A surface made largely of polar side chains and exposed backbone poses a chemical problem: a binder must displace water and replace its hydrogen bonds, with limited hydrophobic area to help. This site on a GIY-YIG nuclease family protein from a Candidatus Lokiarchaeota archaeon is such a surface, assembled from helix, strand and loop residues, several of them acidic. The binder is a nanobody (VHH). All structures and outcomes described here are predictions from a structural model, plausible but untested by experiment.

Target sequence: MRGTYLLSVALEKDAHITIGALGEIFFPPGSYIYVGSAMAQRGALTLEHRVRRHLLSPDEKSIRWHIDYFLANRETSIVSIHLIPSKIRLECLIAEGLLSNCDNSIPKFGCSDCKCESHLFYFNEYPNLETMLR

Starting nanobody: QVQLQESGGGLVQAGGSLRLSCKASGITDIINSMTWYRQAPGKERELVALINRRQSARTVDSVKGRFTISRDNVQNTVYLEMNNLKPEDTAVYYCNAKTRSGGRRYWGQGTQVTVSS

A model of the two together, with the target as the first chain:
Amino acid sequence: MRGTYLLSVALEKDAHITIGALGEIFFPPGSYIYVGSAMAQRGALTLEHRVRRHLLSPDEKSIRWHIDYFLANRETSIVSIHLIPSKIRLECLIAEGLLSNCDNSIPKFGCSDCKCESHLFYFNEYPNLETMLR
Amino acid sequence: QVQLQESGGGLVQAGGSLRLSCKASGITDIINSMTWYRQAPGKERELVALINRRQSARTVDSVKGRFTISRDNVQNTVYLEMNNLKPEDTAVYYCNAKTRSGGRRYWGQGTQVTVSS
């Protein structure tokens, strides 16, 4: 299945996390929304496999993407996952909507293959994604 | 252009209090959130407290219970009440505003806070 997915991640304590080439980044406690893309019909880059991989413990996978560094921190937990099946790429459109509504964002996070400002967005309170993304 | 002006910094003894202010002017867009950052010598800039336009506030663990952020949406001013100050709170404190359209960010020039032991 192709499409876009949103990971809702809680961080209970502040954290300093090294995010690959972005270096060490400070993360305040709160709610984070990550926008990911899975545009393959088969294999590791499908929606199902990509999401399953993010749910693995850090010891069960290699660190590859910015999100892997973030999720490897023990203070993070995935709270919910939203799947948006689509044959067209929607991740940057969705990221623009989140950027307009978030309390903060993590610059350049997850943006090596696109021109988006960020794919990781911070909210003081957990947002209602269905209302925000209509 | 949105312009931010910080004030209220200074020298204070440990255990003391300061109130920082940051006034936003030139506003043509909704300000989603206003944030205090600080940067100590030789360290990276770190978030201290954030308040959104709905008055929801967050503070980082190191200042929880000692610092309080508040926001006046009419005056477009954010405040940081700093109590029980410690030498490790010594830093330049920066105000930041994030607007809705395009997620643009604006920074003030900073105000020095020095806490002596």

Residues are numbered sequentially along each chain, without an antibody numbering scheme. Every swap is made in the nanobody and judged against the baseline, the best design up to that point.

## R100K

Replacing arginine with lysine at position 100 in CDR3 improves the modelled interface. R100 rests against the target's helical residue S100 and hydrogen bonds to its neighbour N101. K100 preserves these contacts and adds a hydrogen bond from its own backbone to S100, although binder S56 stops packing against target E125. The slimmer side chain may let the loop settle closer to the helix. R100K is carried forward.

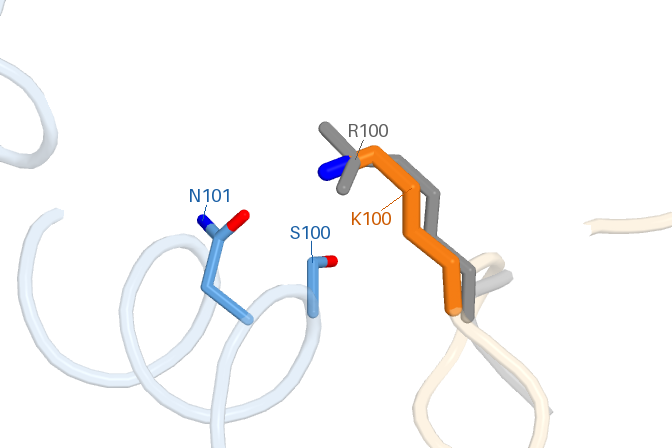
R100K beside target S100 and N101, with the old side chain in gray, the new one in orange and target residues in blue. The close-ups each come from a single predicted structure, whose polar contacts are dashed; a bond that most other predictions lack is treated as absent in the text.

## R105K

The same exchange further along CDR3, R105K, makes the modelled interface deteriorate sharply. R105 hydrogen bonds to the target's strand residues N104 and S105, including the backbone of S105. Lysine retains only the link to N104, and binder N32 loses its bond to the backbone of target C102. Arginine's broad guanidinium group probably bridges neighbouring residues in a way that lysine's amine cannot, despite their equal charge.

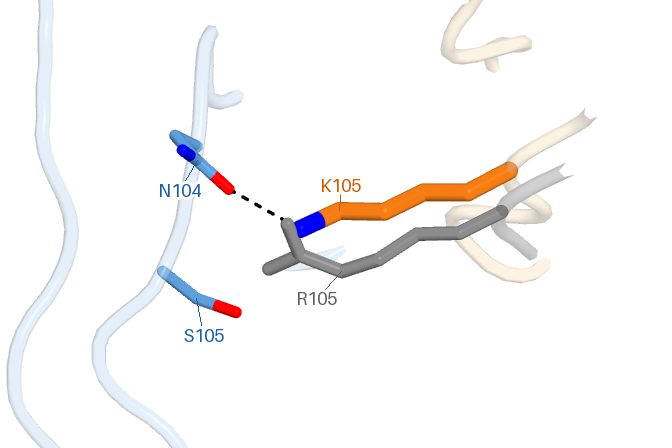
R105K with target N104 and S105.

## N52R

With N52R in CDR2, the modelled interface deteriorates greatly. N52 lies against target D103 and hydrogen bonds to both D103 and E125. The variant has no reliable predicted placement, so its contacts cannot be read. A positive charge might seem suited to these acidic partners, but arginine is presumably too long for the space.

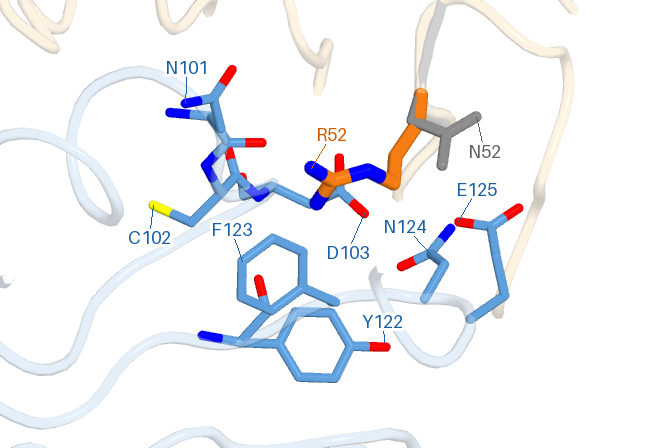
N52R laid onto the baseline's pose, near target D103, Y122, N124 and E125.

## R53I

The neighbouring CDR2 swap, R53I, improves the modelled interface and joins the baseline. Neither side chain makes a lasting contact with the target, and elsewhere binder N32 loses its bond to the backbone of target C102. The contacts do not explain the gain.

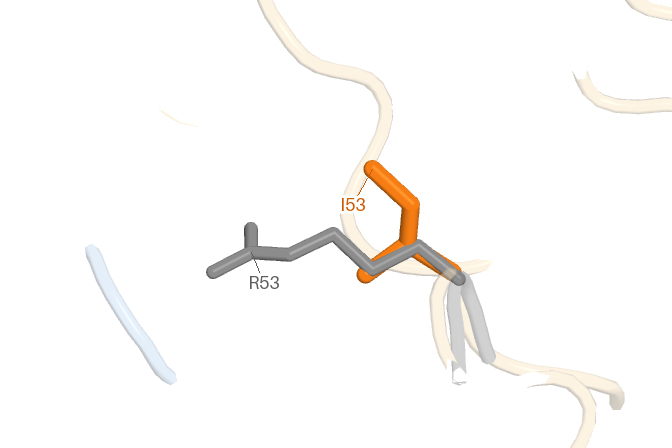
R53I, with no target residue near enough to be drawn.

## K98R

The modelled interface is essentially unchanged by K98R in CDR3. K98 hydrogen bonds to the backbone of target L99 and C102. Arginine keeps the L99 bond and trades the other for contact with target N104 and a hydrogen bond to S105. Meanwhile, binder K100 gains a bond to the backbone of target S100, and binder N52 loses its bond to target E125. Gains and losses appear to cancel, and lysine stays.

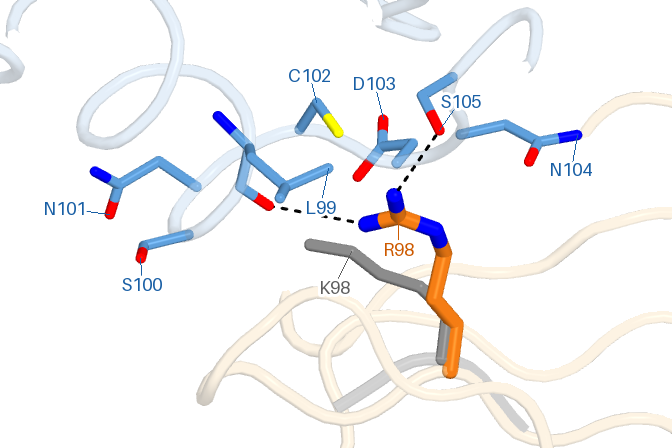
K98R with the target segment from L99 to S105.

## L50P

Proline at CDR2 position 50, L50P, causes a large deterioration in the modelled interface. Leucine sits against target D103, whereas the variant cannot be placed with confidence. Proline offers less hydrophobic reach and removes a backbone hydrogen bond donor, so it may both weaken the packing and distort the start of CDR2.

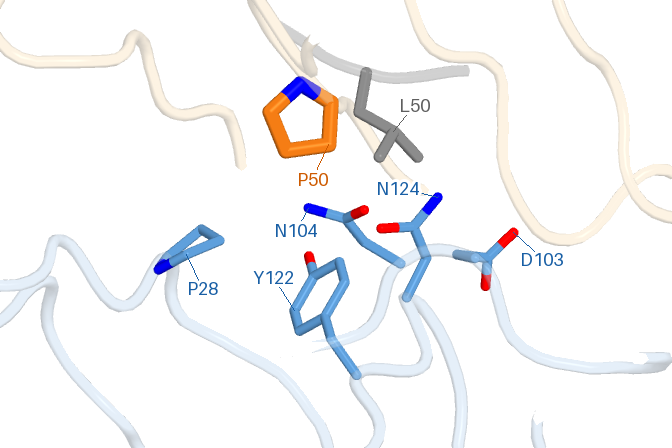
L50P with target P28, D103, N104, Y122 and N124.

## N52I

The modelled interface deteriorates severely with N52I. No dependable arrangement of the complex emerges, and isoleucine's side chain cannot reproduce asparagine's hydrogen bonds to target D103 and E125. Together with N52R, this suggests that the position needs a residue that is both compact and polar.

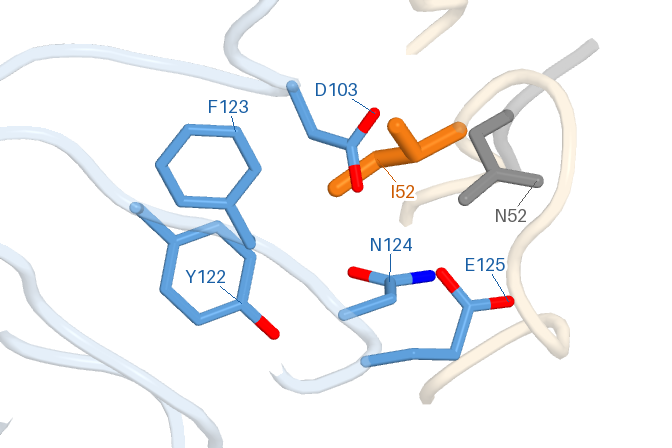
N52I superimposed on the baseline's pose, near target D103, Y122 and E125.

## R58W

Introducing tryptophan into CDR2 through R58W leaves the modelled interface far poorer. R58 lies along the target's loop residue N124 and hydrogen bonds to its backbone; with W58, the nanobody's position becomes uncertain. A rigid, bulky ring probably cannot follow the path that arginine takes to that backbone.

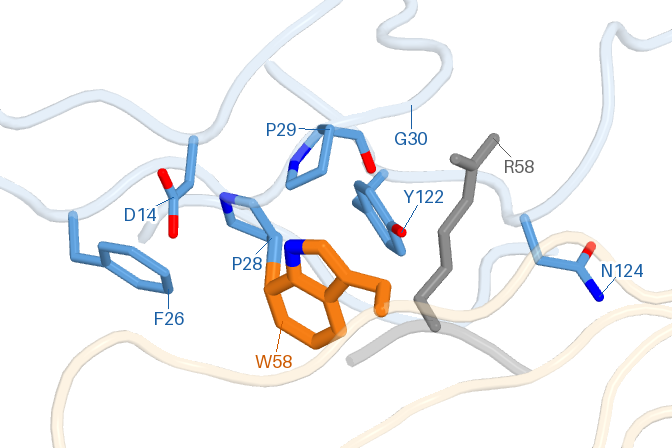
R58W among target F26, P28, P29, Y122 and N124.

## R58A

Trimming the same residue, R58A, also makes the modelled interface deteriorate sharply. Alanine is too short to replace arginine's contacts with target N124, and again no trustworthy complex is predicted. Excess bulk cannot account for both results, which points to a need for arginine's reach and hydrogen bonding.

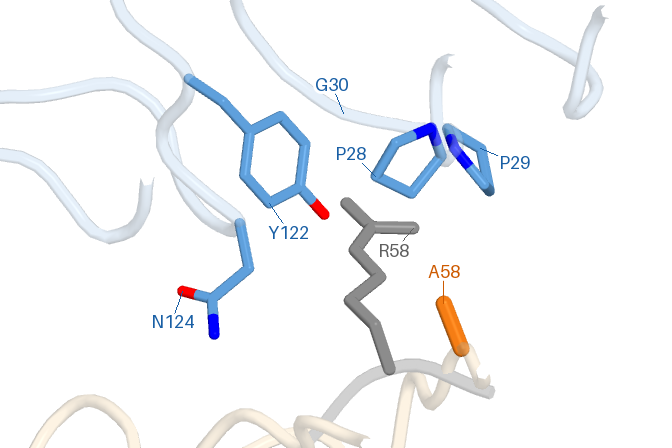
R58A with target P28, P29, G30, Y122 and N124.

## L50N

With L50N, the modelled interface suffers a large deterioration. Leucine's packing against target D103 gives way to an unresolved binding geometry. Asparagine is close to leucine in size and lacks proline's backbone constraints, so the loss of hydrophobic surface is a likely cause.

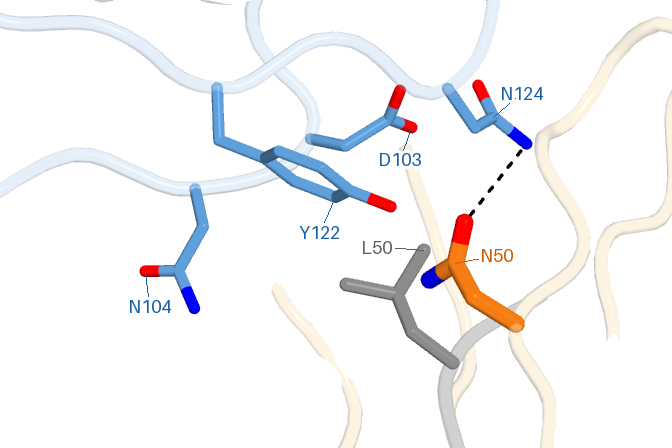
L50N with target D103, N104, Y122 and N124.

## K98W

The swap K98W causes the modelled interface to deteriorate greatly. Where lysine reaches the backbone of target L99 and C102, the tryptophan variant yields no credible placement. Since arginine is tolerated, the difficulty is probably the width and rigidity of the ring.

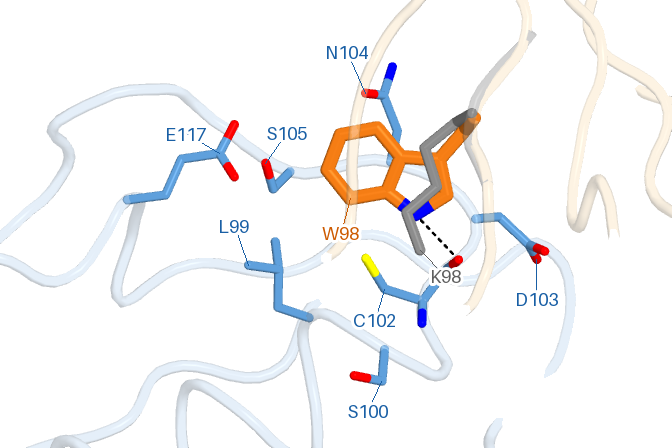
K98W near target L99, C102, D103, N104 and E117.

## K98N

A smaller residue here, K98N, also makes the modelled interface deteriorate, though less steeply. Asparagine bonds to the backbone of target D103 in place of L99 and C102. Binder N32 and K100 gain bonds to the backbone of target C102 and S100, respectively, without making up the difference. Asparagine may be too short to extend toward the helix.

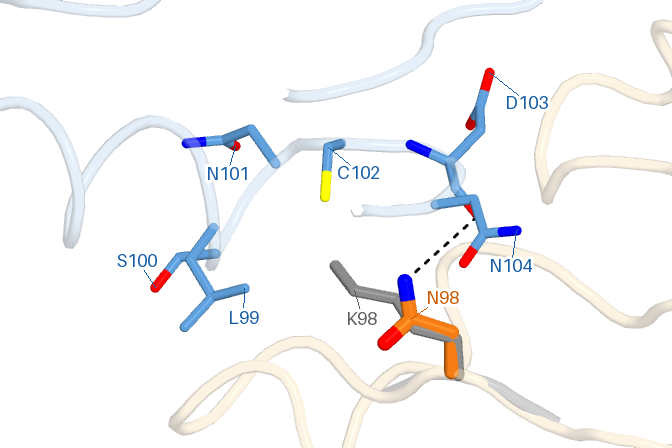
K98N with the target segment from L99 to N104.

## S56I

The modelled interface deteriorates with S56I in CDR2. Both residues bond through their backbone to target N124, but isoleucine replaces serine's hydrogen bond to target E125 with packing against N124 and E125. Binder N52 also loses its bond to E125, and binder L50 shifts its packing from target D103 to N124. The likely cost is a carboxylate deprived of polar partners and pressed against hydrocarbon.

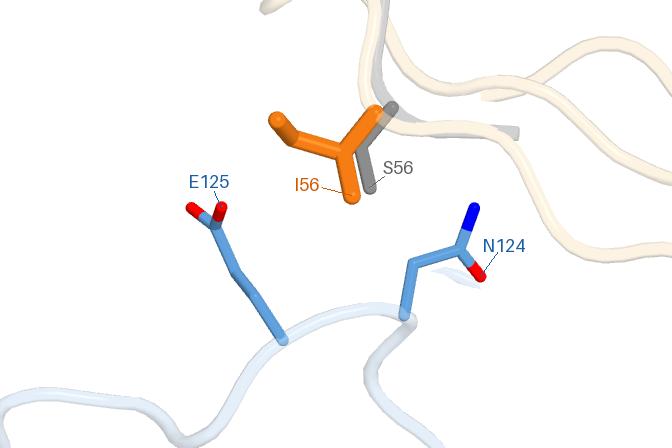
S56I with target N124 and E125.

## K98Q

K98Q leaves the modelled interface about level with the baseline, and is not carried forward. Glutamine gives up lysine's hydrogen bonds and only grazes target L99, C102, D103 and N104, while binder N32 regains its bond to the backbone of C102. Neither lysine's charge nor its particular bonds therefore seem essential. Across the swaps at this position, a fairly long, flexible side chain best describes what is tolerated.

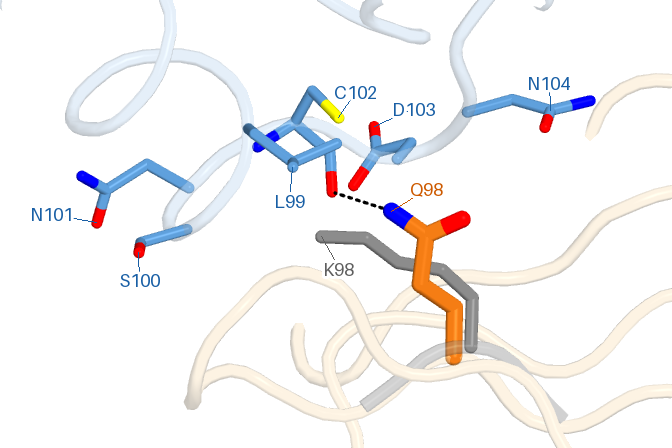
K98Q with the target segment from L99 to N104.

## G102R

Exchanging glycine for arginine in CDR3, G102R, improves the modelled interface, and the swap is kept. Either residue merely brushes target L99, so direct contacts offer no explanation. An effect on loop flexibility or overall charge is possible but speculative.

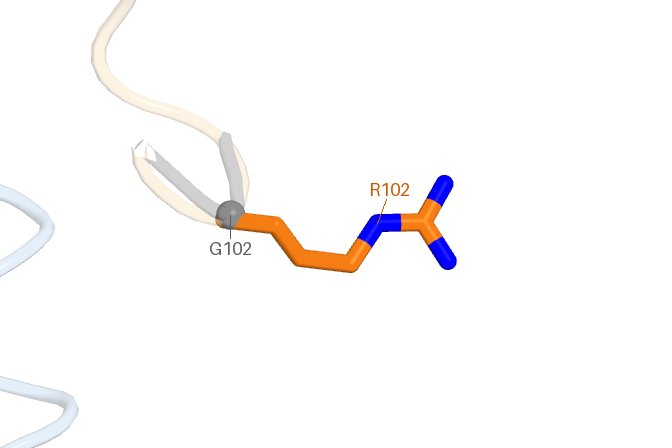
G102R, with no target residue close enough to be shown.

## L50I

The modelled interface improves with L50I, which is retained. In the current baseline, L50 only skims target D103, N104, Y122 and N124. Isoleucine packs against D103 and Y122 and hydrogen bonds through its backbone to N124, while binder L47 gains contact with target P28. Unlike proline or asparagine, it preserves leucine's hydrophobic bulk, and branching nearer the backbone appears to fit these target strands better.

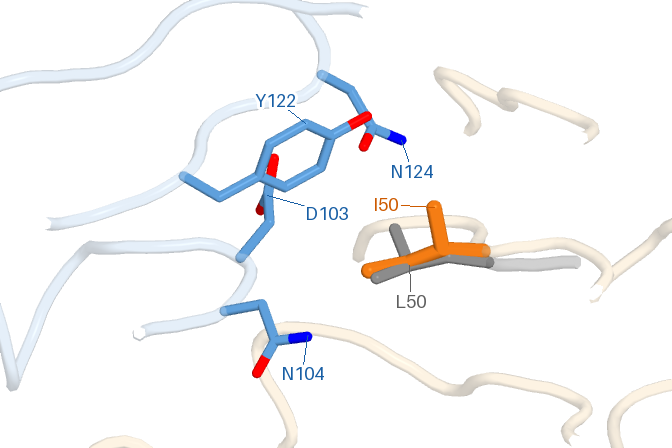
L50I with target D103, N104, Y122 and N124.

## The resulting design

The best design overall carries L50I/R53I/R100K/G102R. Its modelled interface is greatly improved over the starting one and is predicted with confidence.

Final nanobody: QVQLQESGGGLVQAGGSLRLSCKASGITDIINSMTWYRQAPGKERELVAIINIRQSARTVDSVKGRFTISRDNVQNTVYLEMNNLKPEDTAVYYCNAKTKSRGRRYWGQGTQVTVSS

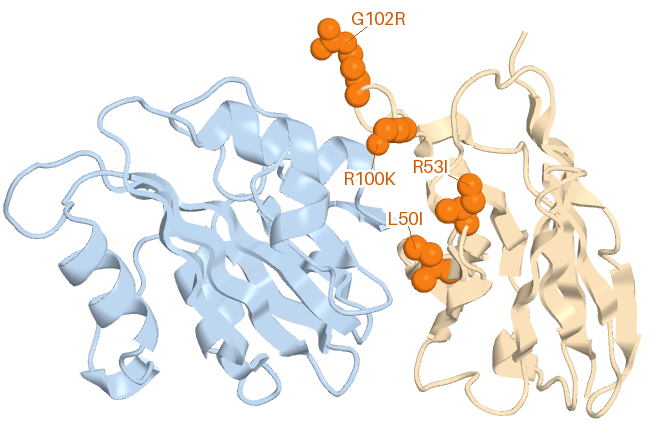
The final complex, with the target in pale blue, the nanobody in pale orange and the side chains that differ from the start as orange spheres.

The predictions favor a binder that grips the target's D103–S105 strand and N124–E125 loop with closely fitted polar groups. In CDR2, this means a compact asparagine at 52, a small hydroxyl at 56 and a long arginine at 58, beside a branched hydrophobic residue at 50, preferably isoleucine. In CDR3, they favor arginine at 105 along the strand, lysine at 100 against the helix, and a long, flexible polar residue at 98. Isoleucine at 53 and arginine at 102 are also preferred, for reasons the contacts leave open.

Other modelled contacts, untested by swaps, complete the interface. Binder S33 and Y37 hydrogen bond to the target strand, and binder R54 forms a salt bridge with target E125. In the framework, L47 and V60 cover target F26, and D61 bonds through its backbone to target D14 despite their like charges.

The predictions weigh against proline or asparagine at binder position 50, hydrophobic replacements at 52 and 56, a long side chain at 52, and either tryptophan or a much shorter residue at 58 and 98. They also disfavor lysine at 105: on this surface, a side chain's shape and hydrogen bonding geometry appear to matter more than its charge alone.